# Mutations in a nanobody designed against a Chromobacterium DUF1902 protein

The starting design is a 125-residue nanobody that meets its target, a DUF1902 domain-containing protein from Chromobacterium, mainly through CDR2 and CDR3.

Target: MKPFSVHAVRDAEAGVWVASSKDVRGLVAEASTREELVAKLKVRIPELLELNDQPLPEGEIRFRLKWEEVSTEVICD

Starting design: QVQLQESGGGLVQAGGSLRLSCAASGRTSSINTMGWFRQAPGKEREFVAAIGIIDGSTKYVDSVKGRFTISRDNSKNTVYLEMNSLKPEDTAVYYCGAATEVLLPPGLASLYDYWGQGTQVTVSS

This is the structural model for those sequences.
């Protein structure tokens, strides 16, 4: 079982983190703080997986967050 | 690579209190979940409590609700387990675990990527 990949990109002008995922069809979420964003994802991801009839491994949901900021400095993961 | 170091275990009488600490070092920015598990001799490792490192959310096994509190200090990369009203059945080796993923639910030991060496808690009657 692979964890779902979620990318959270900072939009500094709007003051939010914007999350998306290729693994969770239709996932778009935003929040002003990382804490708020994670809380939303914990609600939104199970809802979307159910609505999309996506396979769930025995009721376990695992997702990995990648936090990215746009800057003039290149930061490699 | 993340290293976890538990402390705070010991011998205590029933009704007493202990505070366990778990300090994380290394590449700690990748950690999203930390939790406490315990293992008595001859038994499987049992979930006790977990905390989301980013959102601060907590989960407890029913047998410790109201008696144990998990908390975090992100500036020290440390998670604590405050254990009150201890009972003999709480006797176990307590392990700190960390996962790079957000886990829903957070109670499956097999999903944790890093483990400490454990600290003994003994509750005498």
């Amino acid at each position: 079982m692979k964890p779902f990949s979620v990318h959270a990109v900072r939009d500094a002008e709007a003051g939010v983190w914007v999350a998306s995922s290729k693994d969770v069809r239709g996932l778009v979420a935003e929040a002003s703080t990382r804490e708020e964003l994670v809380a939303k994802l914990k609600v939104r991801i199970p809802e979307l997986l159910e609505l999309n009839d996506q396979p769930l491994p025995e009721g376990e949901i695992r997702f990995r967050l990648k936090w990215e900021e746009v800057s003039t400095e290149v930061i490699c993961d | 690579q993340v290293q976890l170091q538990e402390s705070g275990g010991g011998l205590v009488q029933a009704g007493g209190s202990l505070r366990l600490s778990c300090a994380a070092s290394g590449r700690t920015s990748s950690i999203n979940t930390m939790g406490w598990f315990r293992q008595a001799p001859g038994k499987e490792r049992e979930f006790v409590a977990a905390i989301g490192i980013i959102d601060g959310s907590t989960k407890y096994v029913d047998s410790v609700k109201g008696r144990f509190t998990i908390s975090r200090d992100n500036s020290k990369n440390t998670v604590y387990l405050e254990m009150n009203s201890l009972k003999p059945e709480d006797t176990a080796v307590y392990y700190c675990g960390a996962a790079t993923e957000v886990l829903l639910p957070p109670g499956l030991a097999s999903l944790y990527d890093y483990w400490g060496q454990g600290t003994q808690v003994t509750v005498s009657s």

Numbering is sequential along each chain and follows no antibody scheme. In CDR2, Ile54, Asp55 and Ser57 lie against a target helix bearing Arg34, Glu35, Val38 and Lys42. CDR3 runs alongside a target strand: binder Val102 and Leu104 make backbone hydrogen bonds with target Phe63 and Ile61, while binder Glu101 forms salt bridges with target Arg62 and Arg64.

All structures and binding effects here are computed rather than measured, and may be mistaken. Each variant is compared with the parent sequence, the best design up to that point. Mutated positions always belong to the binder.

## 1. Asn32 to Ile, Ser57 to Asp and Leu104 to Ile

Were the binder to take on these three mutations, the predicted result would be improved binding. At position 57, a hydrogen bond to target Lys42 becomes a salt bridge. Ile104 keeps the leucine's contacts with target Lys42 and Ile61, and Ile32 in CDR1 gives up a marginal contact with target Leu65. The charge pair is a plausible cause, though this variant cannot separate the three. All enter the parent sequence.

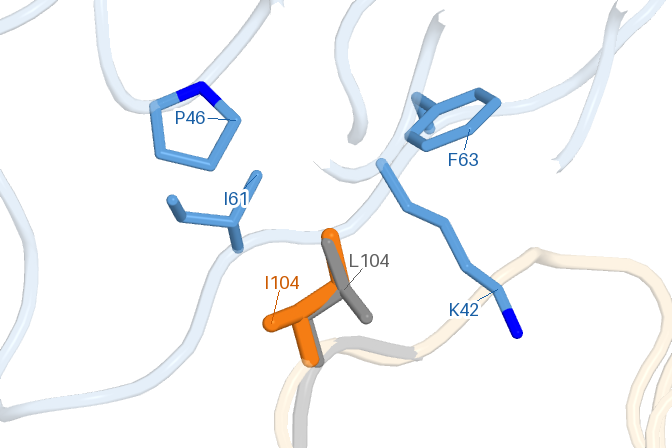
Leu104 to Ile, with the old side chain in gray, the new one in orange, and target Lys42, Pro46, Ile61 and Phe63 in blue. Each close-up shows one of several predicted models, with close polar atoms joined by dashes; the text follows the consensus of the predictions, so the two can differ.

## 2. Ile54 to Trp

Binding, given Ile54 to Trp, is predicted to drop sharply. The isoleucine rests against target Arg34, Glu35, Val38 and Trp67, whereas the variant cannot be placed reliably on the target. An indole ring may be too large for this spot. Ile54 stays.

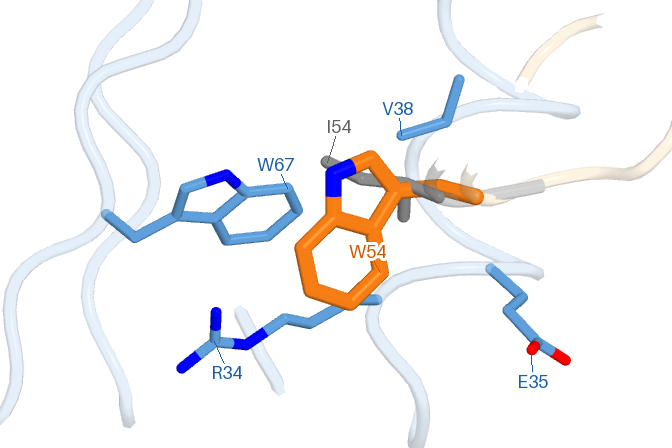
Ile54 to Trp, beside target Arg34, Glu35, Val38 and Trp67.

## 3. Glu101 to Gly and Leu111 to Phe

In this model, Glu101 to Gly with Leu111 to Phe appears to leave the binder far worse at binding. No dependable complex emerges. Glycine cannot make the salt bridges to target Arg62 and Arg64, and phenylalanine replaces a leucine lying against Arg62. Either could be responsible, and neither is kept.

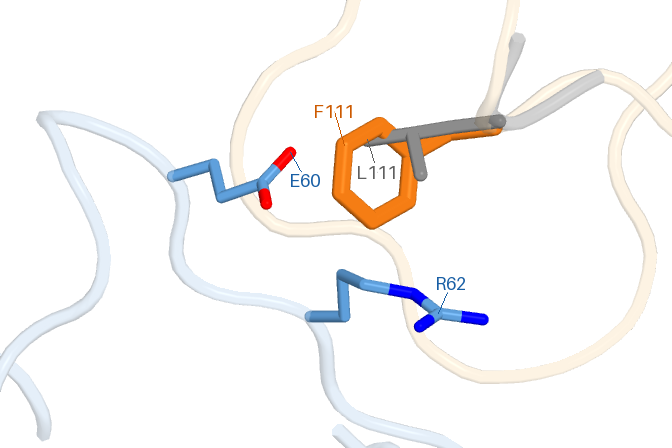
Leu111 to Phe, overlaid on the parent's pose near target Glu60 and Arg62.

## 4. Asp57 to Ser

In our computational screen, Asp57 to Ser is predicted to weaken binding greatly. The salt bridge with target Lys42 reverts to a hydrogen bond. This reversal isolates one mutation from variant 1 and suggests that the lysine wants a charged partner. Asp57 is retained.

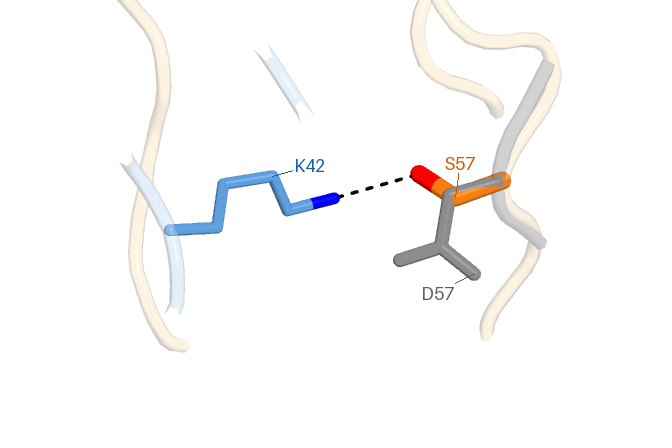
Asp57 to Ser, beside target Lys42.

## 5. Thr100 to Pro

If Thr100 is changed to Pro, predicted binding goes up. A hydrogen bond to target Arg64 gives way to packing against the same residue, and binder Glu101 and Ile104 both gain contact with target Phe63. Proline restricts the backbone and may hold CDR3 in a shape that suits the strand. Pro100 joins the parent sequence.

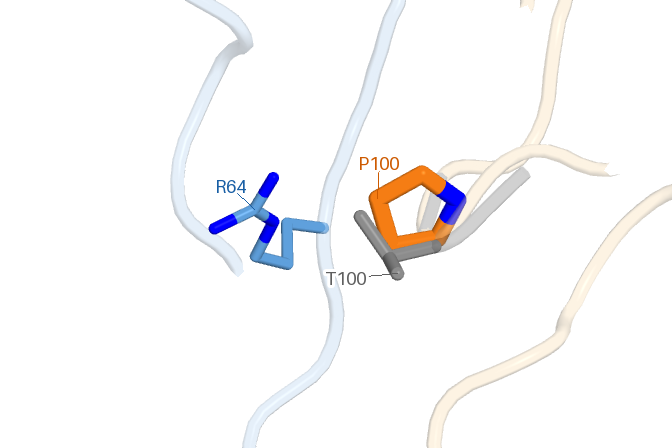
Thr100 to Pro, beside target Arg64.

## 6. Met34 to Val and Pro105 to Ala

Computed affinity following Met34 to Val and Pro105 to Ala turns out higher. Binder position 34 has no persistent target contact in either form. Pro105 lies against target Glu60, while Ala105 only grazes Glu58 and Gly59. Binder Val102 gains target Val38, and binder Leu108 loses Glu60. CDR3 seems to settle differently, but neither mutation can be credited alone. Both are carried forward.

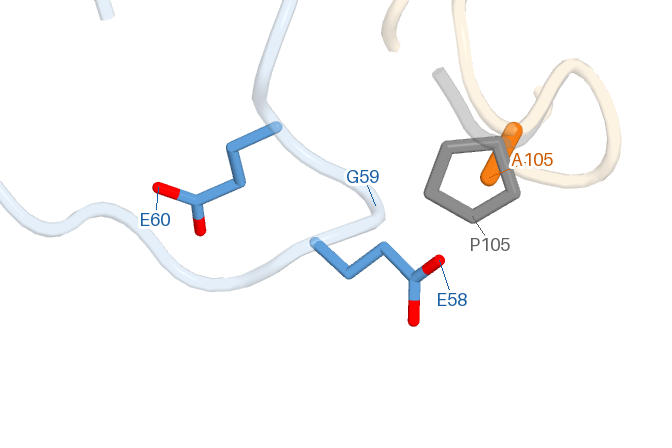
Pro105 to Ala, near target Glu58, Gly59 and Glu60.

## 7. Asp55 to Tyr

Were the binder to take on Asp55 to Tyr, the expected result would be a large loss of binding. The aspartate sits against target Glu35 and Val38 and pairs with Lys42; with tyrosine, the binder's placement is uncertain. Lost charge and added bulk against the helix may both contribute. Asp55 remains.

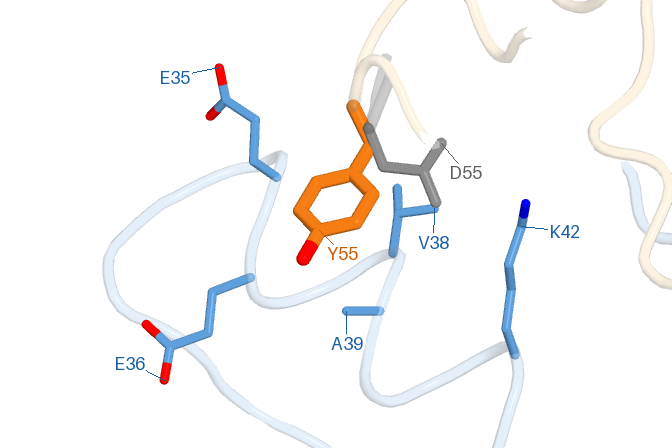
Asp55 to Tyr, near target Glu35, Val38, Ala39 and Lys42.

## 8. Ile54 to Leu

Binding, given Ile54 to Leu, drops in the prediction. Leucine still touches target Val38 but loses Arg34. The two side chains are equal in size, so isoleucine's branch near the backbone probably fits the helix better. The parent sequence is unchanged.

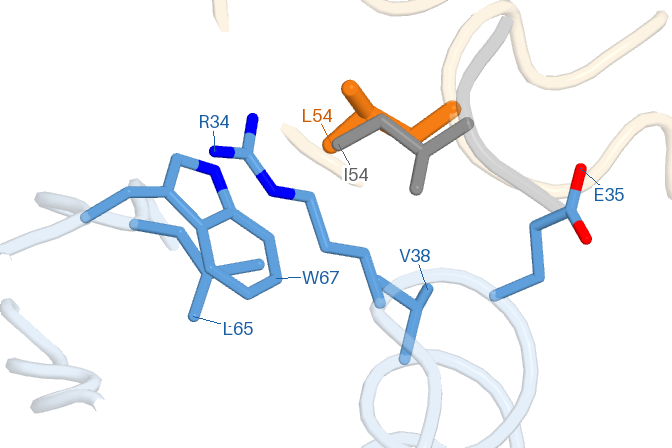
Ile54 to Leu, near target Arg34, Glu35, Val38 and Trp67.

## 9. Asp57 to Gln, Ile104 to Met and Leu108 to Phe

In this model, these three mutations appear to leave the binder much worse at binding. Neutral Gln57 only brushes target Lys42. Met104 keeps the backbone bond to target Ile61 but loses Pro46 and Phe63, and Phe108 touches target Gly59 as leucine does. Variant 4 suggests that the lost salt bridge could suffice, though poorer packing may add to it. None is adopted.

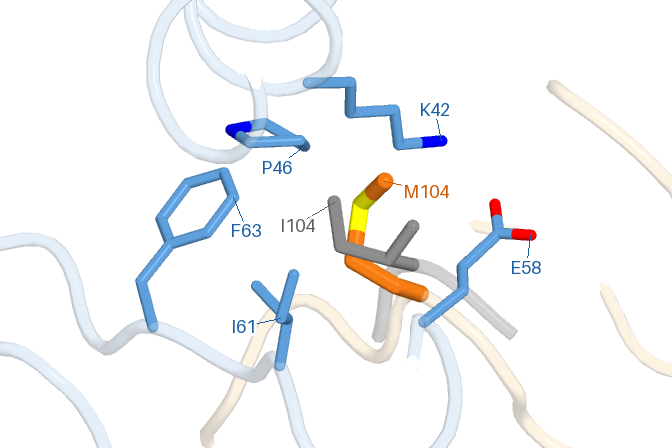
Ile104 to Met, among target Lys42, Pro46, Ile61 and Phe63.

## 10. Ile54 to Leu, Leu103 to Ile and Ile104 to Arg

In our screen, this trio is predicted to weaken binding severely. No reliable binding mode is found. Leu54 is already unfavorable alone, Ile103 reshapes a contact with target Arg62, and Arg104 would bring positive charge to a largely nonpolar site beside target Lys42. Their shares are unresolved, and all are discarded.

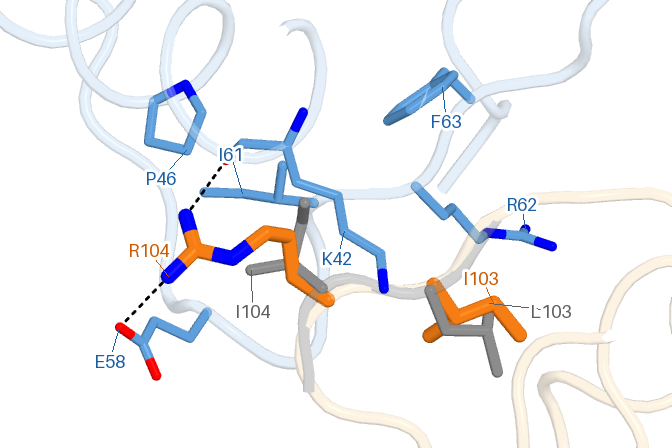
Leu103 to Ile and Ile104 to Arg, near target Lys42, Ile61, Arg62 and Phe63.

## 11. Pro100 to Ile

If Pro100 is changed to Ile, predicted binding goes down. Both residues lie against target Arg64, so the contacts do not explain the difference. Proline's advantage over both threonine and isoleucine is consistent with a role in shaping the backbone. Pro100 stays.

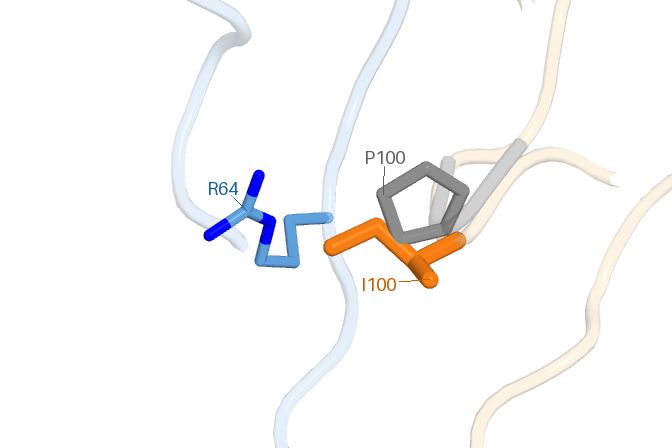
Pro100 to Ile, beside target Arg64.

## 12. Ile54 to Leu and Asp55 to Phe

Computed affinity following Ile54 to Leu and Asp55 to Phe turns out far lower. The variant has no well-defined position on the target. Leu54 alone costs less, which suggests that trading the salt bridge to target Lys42 for a ring adds to the loss, echoing Tyr55. Neither mutation is kept.

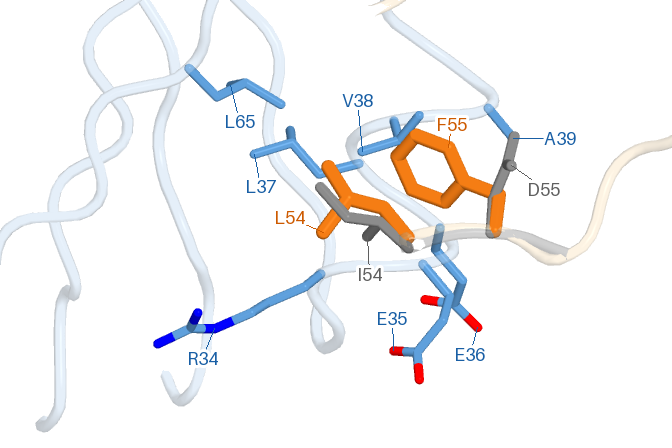
Ile54 to Leu and Asp55 to Phe, overlaid on the parent's pose near target Arg34, Glu35, Val38 and Ala39.

## 13. Leu103 to Tyr

Were the binder to take on Leu103 to Tyr, the predicted result would be a steep loss of binding. Leucine rests on target Arg62, but the tyrosine variant yields no trustworthy complex. A larger ring here might disturb the backbone bonds made by binder residues 102 and 104. Leu103 is retained.

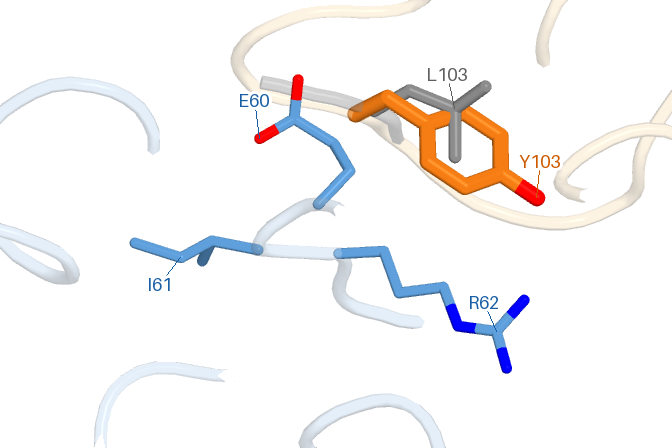
Leu103 to Tyr, near target Glu60, Ile61 and Arg62.

## 14. Leu111 to Phe

Binding, given Leu111 to Phe alone, is predicted to fall markedly. Phenylalanine keeps target Arg62 and adds Glu60, so lost contacts are not the explanation; the ring may crowd this site. The mutation could therefore account for at least part of the result in variant 3. Leu111 remains.

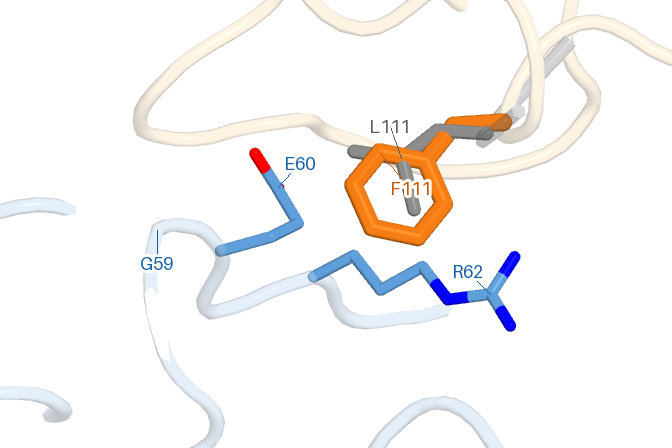
Leu111 to Phe, near target Gly59, Glu60 and Arg62.

## 15. Gly107 to Glu

In this model, Gly107 to Glu appears to leave the binder better at binding. Neither residue makes lasting contact with the target, although binder Ile104 gains target Glu58. The effect is probably indirect, perhaps through a less flexible CDR3. Glu107 enters the parent sequence.

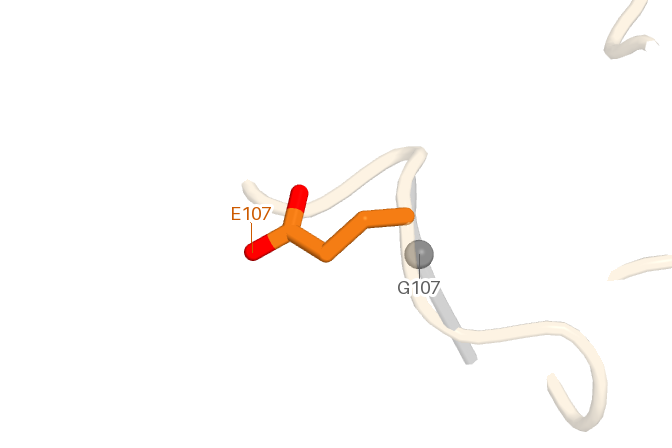
Gly107 to Glu, with no target residue close enough to draw.

## 16. Glu101 to Arg

In our screen, Glu101 to Arg is predicted to weaken binding drastically. The glutamate touches target Pro3 and Phe63 and bridges Arg62 and Arg64, whereas the variant cannot be positioned with any certainty. Replacing those salt bridges with repulsion between like charges is the likely cause. Glu101 stays.

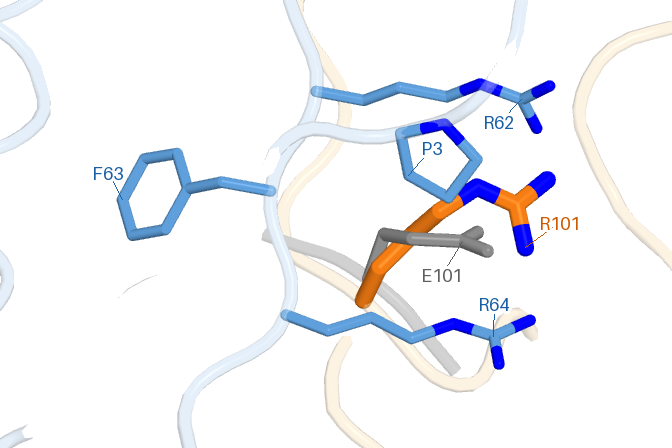
Glu101 to Arg, overlaid on the parent's pose near target Pro3, Arg62, Phe63 and Arg64.

## The final design and what the target favors

The best design overall is variant 15, which carries Ile32, Val34, Asp57, Pro100, Ile104, Ala105 and Glu107. It is predicted to bind far better than the starting design, with a confidently modelled interface.

Final design: QVQLQESGGGLVQAGGSLRLSCAASGRTSSIITVGWFRQAPGKEREFVAAIGIIDGDTKYVDSVKGRFTISRDNSKNTVYLEMNSLKPEDTAVYYCGAAPEVLIAPELASLYDYWGQGTQVTVSS

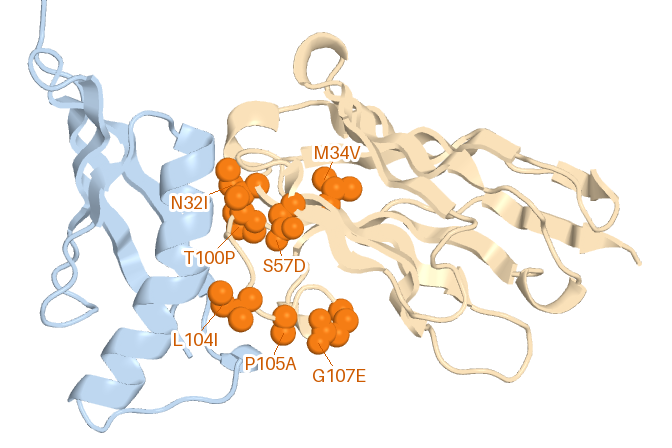
The final complex, with the target in pale blue, the binder in pale orange and side chains that differ from the start as orange spheres.

The predictions favor acidic side chains opposite the target's basic ones: binder Asp55 and Asp57 at target Lys42, and binder Glu101 at target Arg62 and Arg64. Around these, they favor aliphatic residues, with binder Ile54 on the helix at target Val38, and binder Leu103 and Leu111 against target Arg62. Binder Val102 and Ile104 supply both nonpolar packing and backbone bonds to target Phe63 and Ile61, while Pro100 and Glu107 may help by shaping CDR3.

The predictions argue against removing or reversing the negative charges at binder positions 55, 57 and 101, and against aromatic rings at 54, 55, 103 and 111. At position 54, even leucine is a poorer match than isoleucine.